# Side-chain changes in a minibinder against a DUF6932 protein

The target is a DUF6932 family protein from Burkholderiaceae.

Target sequence: MDVLVGGRTGENVGHHFAVAFFLKPNTWHTLVVIPPFDQRGLLPYGIHLATWRELFAFFAGDARRTNLITQARKFALAELSSSFGTCSLFLAGSSFSDKPHPSDIESTLVINPTTYPMAAVPGLLLQAEHDRIKLQYEVDFYVSWDVPGANDFCEFFQYVGEKTGIAKNLNPKDRRGIIEVKAWTLG

Starting binder, 66 residues: MTPAQRRRKRIKKVLYPRLVELADMLLSGLLGGEEKAATEEEFQSVIMQLIELNNIDERDVMAAYR

A model of the two together, with the target as the first chain:
């Protein structure tokens, strides 16, 4: 990566050039926030940071994926933002591939239940609502509890997986990319 | 009843109702001293039990796709 993007965030550094070391004047490449699908028709491996706006731009012209992102955003704002605004939110699944007709967005939220036990309650209640969330928003939502031994859905979603492996003749243990939604509470 | 069915019943019928009850007690502002401390301890224990049991239930669900 030959680019430091000091102006990408809502920094209040008005000024201090430590965050601005980044650009060559004449050869500056537009930094692609979400990379195009690779030869496999999948996001390249890695966690790719993107805002909701950048996700809509990435899927511009794809009505199905635009609708799925719209629903995922509605879910996040309506049901996650009040309790989990500082938590990391991830999107994944076959919507981030060349699959013609994705049926949902897979998603996980990372929650630390030991820092504030009262904050764990809404997370546990969301787990009990998995089927309702899937029907209402077409989001296959899982909590990734930040405790030893808990399921790591961020890691799980970065595998090609059995179904995609069969469809594309790939090893299920091969890697694929996922999205972390940057500043996801801002809509 | 299978072990998975027993786990799901315990989660739904025992642990979630108790979790809500303990949260309500703590939010009431009516507990103090040793009673509050004991309630907080049980609350944390119920949280961790639910995390553990849900974690097992999710692994069983994922394994069914293989």
């Amino acid at each position: 990566m030959d680019v430091l993007v000091g102006g990408r965030t809502g920094e209040n550094v008005g000024h201090h050039f430590a965050v601005a070391f980044f650009l060559k004047p004449n050869t500056w490449h537009t930094l692609v926030v979400i990379p195009p699908f690779d030869q496999r028709g999948l996001l390249p491996y890695g966690i790719h940071l993107a805002t909701w706006r950048e996700l809509f731009a990435f899927f511009a012209g794809d009505a199905r994926r635009t609708n799925l992102i719209t629903q995922a955003r509605k879910f996040a704002l309506a049901e996650l933002s009040s309790s989990f605004g500082t938590c990391s939110l991830f999107l994944a699944g076959s919507s981030f591939s060349d699959k013609p007709h994705p049926s949902d967005i897979e998603s996980t939220l990372v929650i630390n239940p030991t820092t504030y036990p009262m904050a764990a309650v809404p997370g546990l209640l969301l787990q009990a609502e998995h089927d309702r969330i899937k029907l209402q928003y077409e989001v296959d939502f899982y909590v990734s509890w930040d405790v030893p031994g808990a399921n790591d859905f961020c890691e799980f979603f970065q595998y090609v997986g059995e179904k995609t492996g069969i469809a594309k003749n790939l090893n299920p243990k091969d890697r694929r990319g996922i999205i972390e939604v940057k500043a996801w509470t801002l809509g | 009843m299978t072990p998975a069915q027993r786990r799901r019943k315990r989660i739904k019928k025992v642990l979630y109702p108790r979790l809500v009850e303990l949260a309500d007690m703590l939010l009431s502002g009516l507990l103090g001293g040793e009673e509050k401390a004991a309630t907080e301890e049980e609350f944390q224990s119920v949280i961790m039990q639910l995390i553990e049991l849900n974690n097992i239930d999710e692994r069983d669900v994922m394994a069914a796709y293989r």

The target's site is largely nonpolar. A helical stretch presents Pro117, Met118, Ala120, Val121, Leu124, Leu125 and Ala128 alongside the polar Gln127. Strands supply Tyr142 and Trp145, loops add Pro113, Ala150 and Asn151, and another helical segment carries Phe153 and Phe156. The binder meets this surface with two helices.

Nothing here is measured in a lab: every structure and outcome is a computed prediction. Each design is compared with its parent, the best design so far.

## Design 1: Arg16 and Val58

With arginine in place of Tyr16 and valine in place of Glu58, the modelled interface deteriorates sharply. On binder helix 1, tyrosine lies against the target's Leu124, Leu125 and Ala128 and hydrogen-bonds to the Leu124 backbone, whereas arginine only grazes this patch. On helix 2, valine still meets target Phe153 but loses Tyr142 and cannot make glutamate's hydrogen bonds to Gln127 and Asn151. Either change could be responsible.

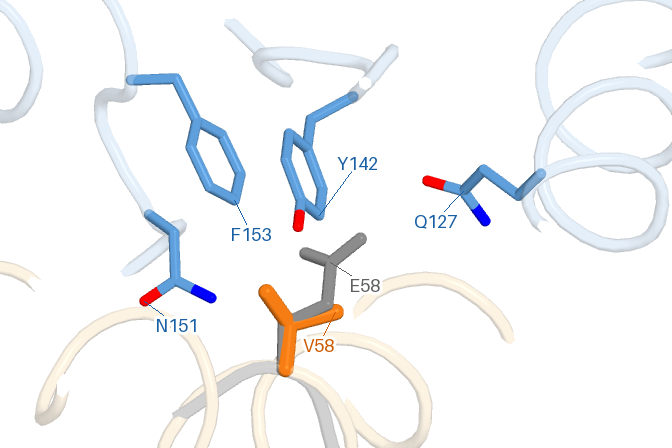
Valine (orange) in place of Glu58 (gray), with target Gln127, Tyr142, Asn151 and Phe153 in blue. The close-ups each come from a single predicted structure, whose polar contacts are dashed; a bond that most other predictions lack is treated as absent in the text.

## Design 2: Met51 and Ser54

Methionine in place of Ile51 and serine in place of Asn54 are predicted to impair binding severely. In the parent, these helix 2 positions cover the target's Pro113 and Trp145 and hydrogen-bond to its Gln127, respectively. The variant cannot be placed reliably on the target, so there are no new contacts to interpret.

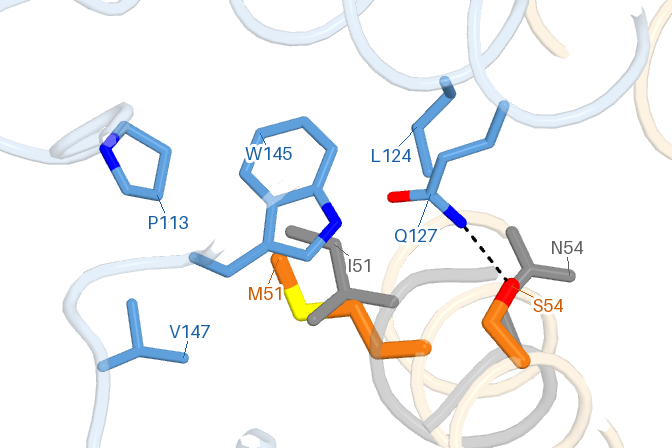
Methionine in place of Ile51 and serine in place of Asn54, with target Pro113, Gln127 and Trp145.

## Design 3: Ile16 and Ser54

The binder takes isoleucine in place of Tyr16 and serine in place of Asn54, and the modelled interface deteriorates. Isoleucine keeps the target's Leu124 and Leu125 but misses Ala128 and has no hydroxyl for the backbone hydrogen bond. Serine still bonds to target Gln127 without resting against it. Binder Leu19 and Ile47 also lose Leu124, suggesting a looser fit along the target helix.

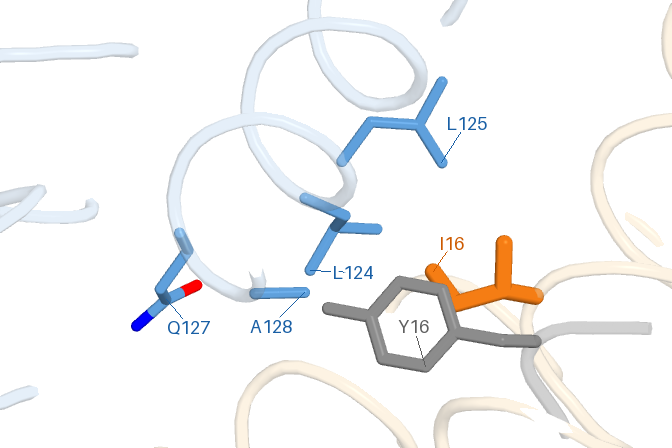
Isoleucine in place of Tyr16, with target Leu124, Leu125 and Ala128.

## Design 4: Ala61 and Phe62

Alanine in place of Val61 and phenylalanine in place of Met62 improve the modelled interface, and both are carried forward. Near the end of helix 2, methionine reaches only target Phe156, while phenylalanine also meets Tyr142, Phe153 and Phe157. Binder Tyr65 and Arg66 gain backbone hydrogen bonds with target Lys163, and Arg66 forms a salt bridge with Glu106. Position 61 has no lasting contact either way, so a ring nesting among aromatics is the likelier cause, though it is not tested alone.

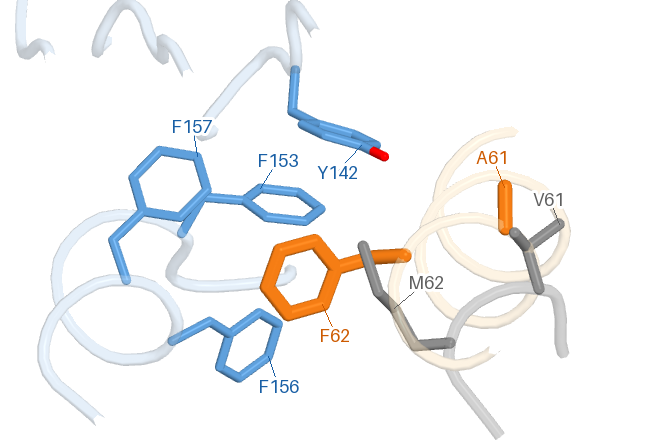
Phenylalanine in place of Met62 and alanine in place of Val61, with target Tyr142, Phe153, Phe156 and Phe157.

## Design 5: Val43 and Tyr59

Valine in place of Phe43, with tyrosine in place of Arg59, is predicted to impair binding. Phe43, on helix 2, spans the target's Pro117, Met118 and Val121. Valine holds none of them, probably because it is too short, and binder Leu27 loses Met118 too. Tyr59 picks up target Phe156, apparently without making up the difference.

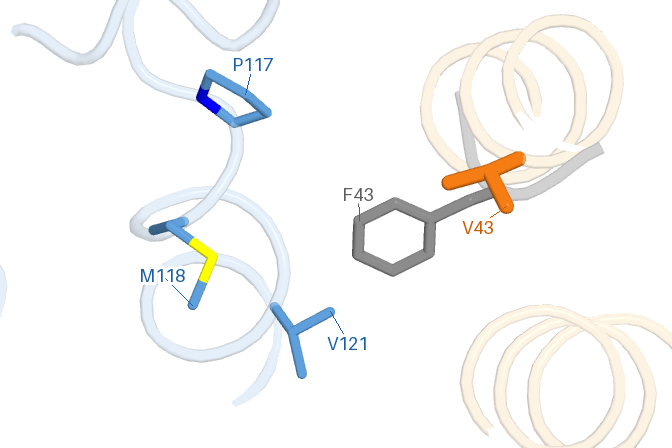
Valine in place of Phe43, with target Pro117, Met118 and Val121.

## Design 6: Leu47 and Asp62

With leucine in place of Ile47 and aspartate in place of Phe62, the modelled interface deteriorates greatly. Aspartate, short and charged, is a poor match for the target's aromatic cluster and makes no stable contact. Leucine keeps target Ala120 and Leu124 but loses Pro117, while binder Phe43 slips off Pro117 and Met118. Both ends of the interface thus lose packing.

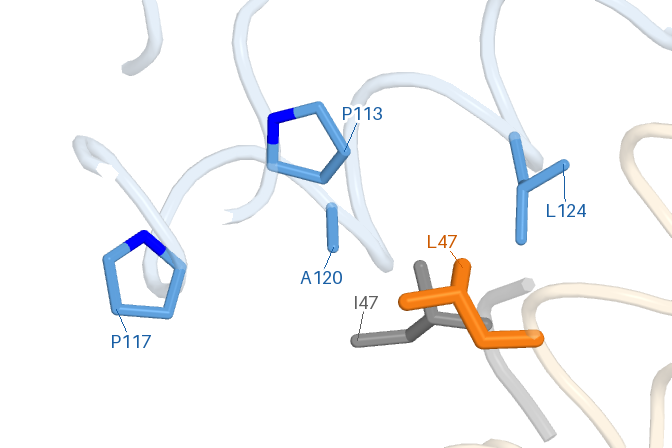
Leucine in place of Ile47, with target Pro117, Ala120 and Leu124.

## Design 7: Glu55 and Val61

Glutamate in place of Asn55 and valine in place of Ala61 are predicted to impair binding. The local contacts do not explain this: glutamate adds hydrogen bonds to target Asn151, and position 61 remains unengaged. The cost may lie farther away, where binder Leu27 and Phe43 lose target Met118, and Phe43 also loses Pro117.

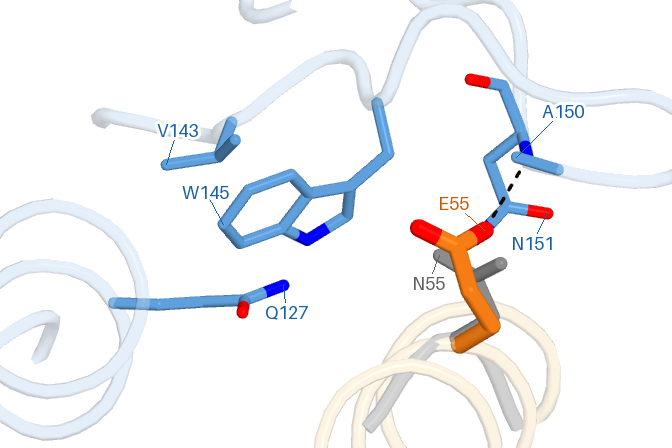
Glutamate in place of Asn55, with target Ala150 and Asn151.

## Design 8: Thr55 and Trp59

Threonine in place of Asn55 and tryptophan in place of Arg59 improve the modelled interface greatly, making this the new parent. Threonine keeps Ala150 in the target loop but releases Asn151, which tryptophan only brushes, as arginine does. Binder Glu58, Tyr65 and Arg66 lose contacts with target Tyr142, Lys163 and Glu106, respectively. The contacts do not account for the gain, and neither change can be credited alone.

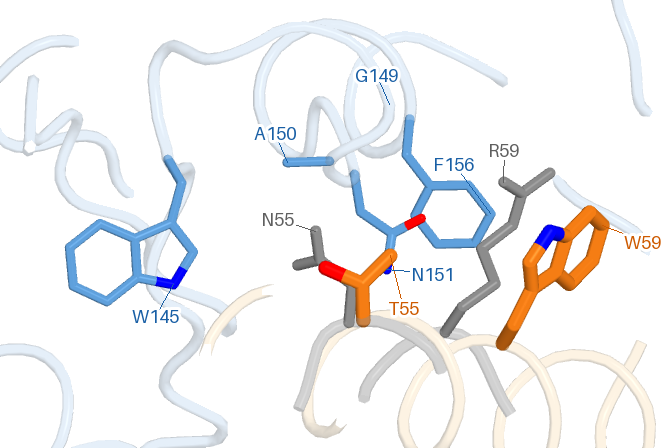
Threonine in place of Asn55 and tryptophan in place of Arg59, with target Ala150, Asn151 and Phe156.

## Design 9: Ala43 and His54

Alanine in place of Phe43, paired with histidine in place of Asn54, is predicted to impair binding severely. Alanine's methyl group gives up the ring's contacts with target Pro117, Met118 and Val121, and binder Leu27 again loses Met118. Histidine rests against target Gln127 without asparagine's hydrogen bond. Both nonpolar and polar losses may contribute.

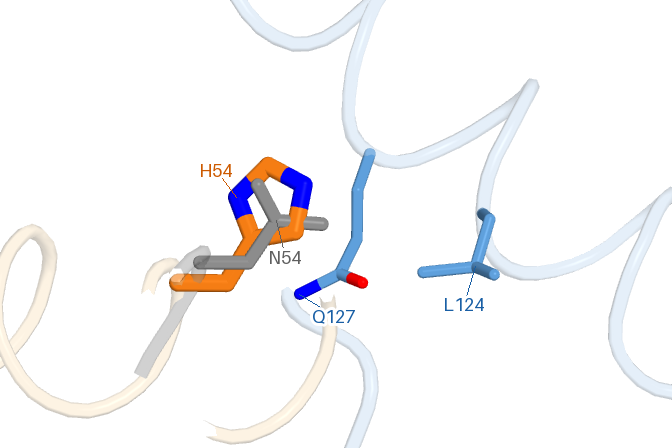
Histidine in place of Asn54, with target Leu124 and Gln127.

## Design 10: Trp47 and Thr54

Given tryptophan in place of Ile47 and threonine in place of Asn54, the modelled interface deteriorates sharply. No dependable bound arrangement emerges. Tryptophan may be too bulky for isoleucine's seat among target Pro117, Ala120 and Leu124, and threonine may miss Gln127, but both ideas are conjecture.

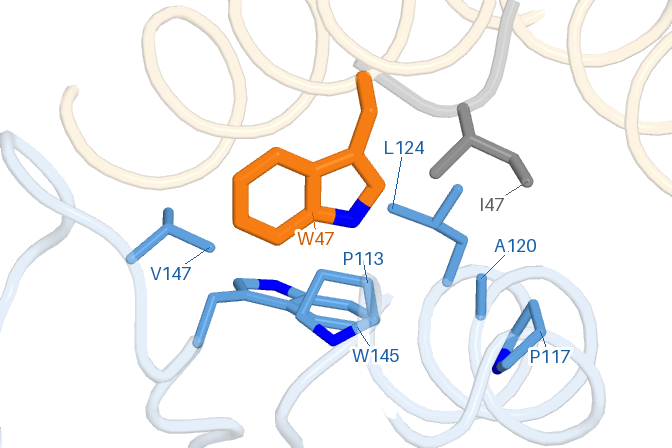
Tryptophan in place of Ile47, with target Pro117, Ala120 and Leu124.

## Design 11: Leu43 and Met44

Leucine in place of Phe43 and methionine in place of Gln44 leave predicted binding about the same, so the parent stays. Leucine merely skims target Val121. Methionine, however, settles against target Thr114 and Pro117, which glutamine only grazes, and binder Ala23 gains Val121. This added packing may offset the missing ring.

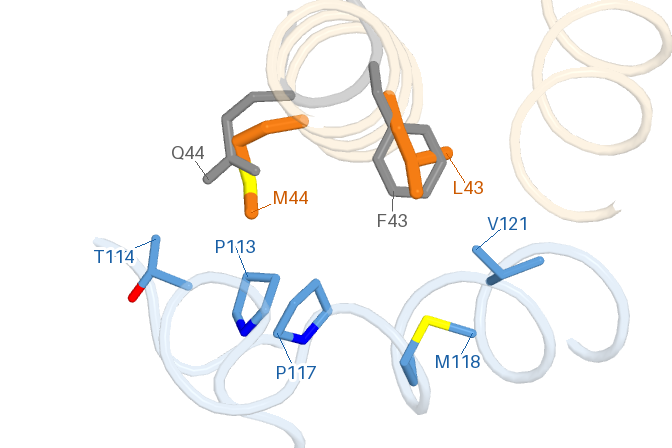
Methionine in place of Gln44 and leucine in place of Phe43, with target Thr114, Pro117 and Val121.

## Design 12: Leu16 and Leu51

Leucine in place of both Tyr16 and Ile51 is predicted to impair binding greatly. Like isoleucine before it, Leu16 retains the target's Leu124 and Leu125 but loses Ala128 and the backbone hydrogen bond. Leu51 keeps target Pro113 and Trp145 and adds Leu124, while binder Met48 loses Val147. The missing tyrosine is a plausible cause, although altered branching at 51 may matter too.

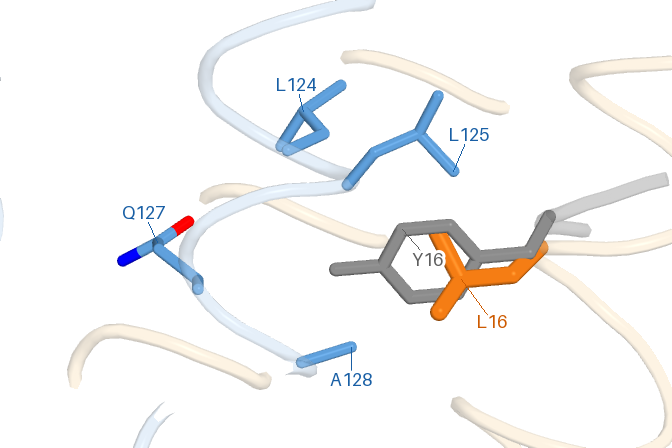
Leucine in place of Tyr16, with target Leu124, Leu125 and Ala128.

## Design 13: Ser54 and Tyr62

With serine in place of Asn54 and tyrosine in place of Phe62, the modelled interface deteriorates severely. Tyrosine adds contacts with target Tyr142 and Phe157 and a hydrogen bond to the Phe156 backbone. Serine again bonds to target Gln127 without the packing, and binder Leu19 and Glu58 lose Leu124 and Phe153, respectively. This mix of gains and losses does not explain so large a decline.

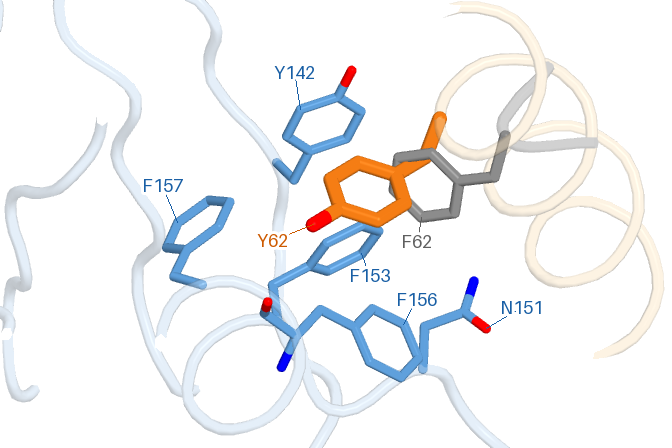
Tyrosine in place of Phe62, with target Tyr142, Phe153, Phe156 and Phe157.

## Design 14: Met51 and Ala58

Methionine in place of Ile51 and alanine in place of Glu58 are predicted to impair binding greatly. Methionine retains target Pro113 and Trp145 and adds Ala120. Alanine still touches target Phe153 but cannot hydrogen-bond to Gln127. Valine at 58 loses the same bond, which suggests it matters, though methionine's flexibility could also carry a cost.

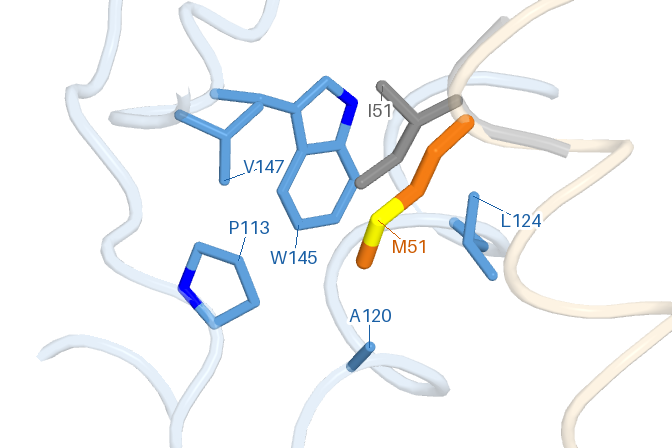
Methionine in place of Ile51, with target Pro113, Ala120 and Trp145.

## Design 15: Ile27 and Arg44

With isoleucine in place of Leu27 and arginine in place of Gln44, the modelled interface is essentially unchanged, and neither change is kept. On helix 1, isoleucine meets target Met118 as leucine does. Arginine finds no lasting partner, but glutamine's contacts are so faint that there is probably little to lose.

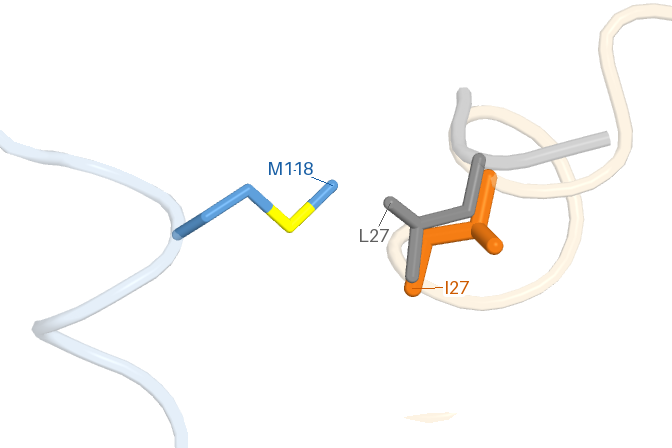
Isoleucine in place of Leu27, with target Met118.

## Design 16: Glu27 and Met44

Glutamate in place of Leu27 and methionine in place of Gln44 make little difference to predicted binding, and the parent stands. Glutamate still lies against target Met118, presumably through its methylene groups. Methionine again engages target Thr114 and Pro117, with no net benefit in this pairing.

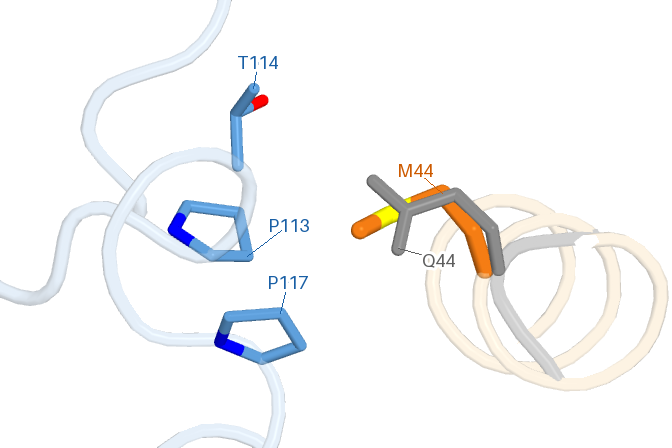
Methionine in place of Gln44, with target Pro113, Thr114 and Pro117.

## Design 17: Leu23 and Met47

The binder takes leucine in place of Ala23 and methionine in place of Ile47, and the modelled interface deteriorates. On helix 1, leucine keeps target Met118 and adds Val121. Methionine keeps target Ala120 but trades Pro117 and Leu124 for Pro113, and binder Leu19 also loses Leu124. Isoleucine's compact, branched shape may suit this helical face better.

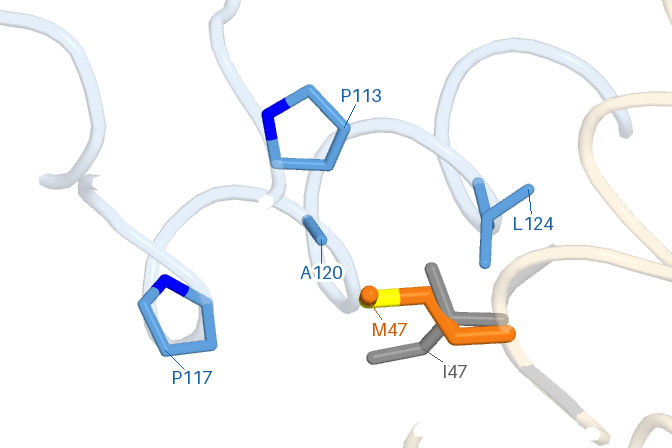
Methionine in place of Ile47, with target Pro113, Pro117, Ala120 and Leu124.

## The resulting binder: Thr55, Trp59, Ala61 and Phe62

Design 8, which includes the changes from design 4, is the best overall and is predicted to bind far better than the starting binder.

Final sequence: MTPAQRRRKRIKKVLYPRLVELADMLLSGLLGGEEKAATEEEFQSVIMQLIELNTIDEWDAFAAYR

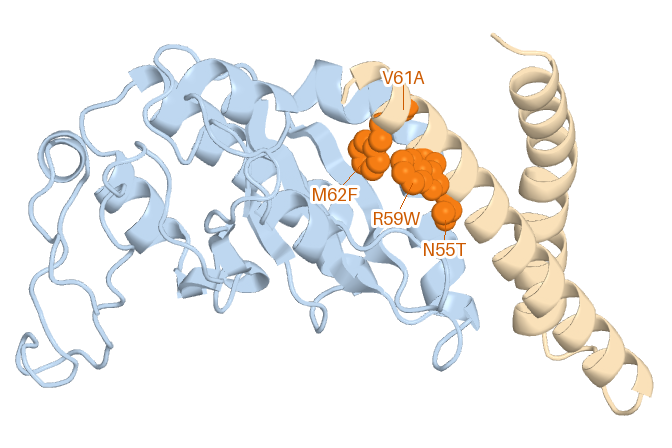
The whole final complex, with the target pale blue, the binder pale orange and side chains that differ from the start as orange spheres.

## What the predictions favor

Because the changes come in pairs, preferences at single positions are inferences. Along the target helix from Pro117 to Ala128, the predictions favor tyrosine at binder position 16 for packing and a backbone hydrogen bond, isoleucine at 47, and a sizeable nonpolar residue at 43: phenylalanine, or leucine accompanied by Met44. Binder Leu19, Ala23, Leu26 and Leu50 complete this face, while Ile51 covers target Pro113 and Trp145.

Target Gln127 appears best served by hydrogen bonds from both Asn54 and Glu58. Farther along binder helix 2, the predictions favor phenylalanine at 62 against target Phe153 and Phe156, together with Ala61, and the Thr55 and Trp59 pair, whose benefit remains unexplained. Binder positions 27 and 44 tolerate the substitutions tried, including charged ones.

The predictions disfavor designs with small residues at 43, aspartate at 62, or replacements for Tyr16, Ile47, Ile51, Asn54 or Glu58. Extra hydrogen bonds are no guarantee of a gain, since the designs carrying Glu55 or Tyr62 add them and still rank below their parents.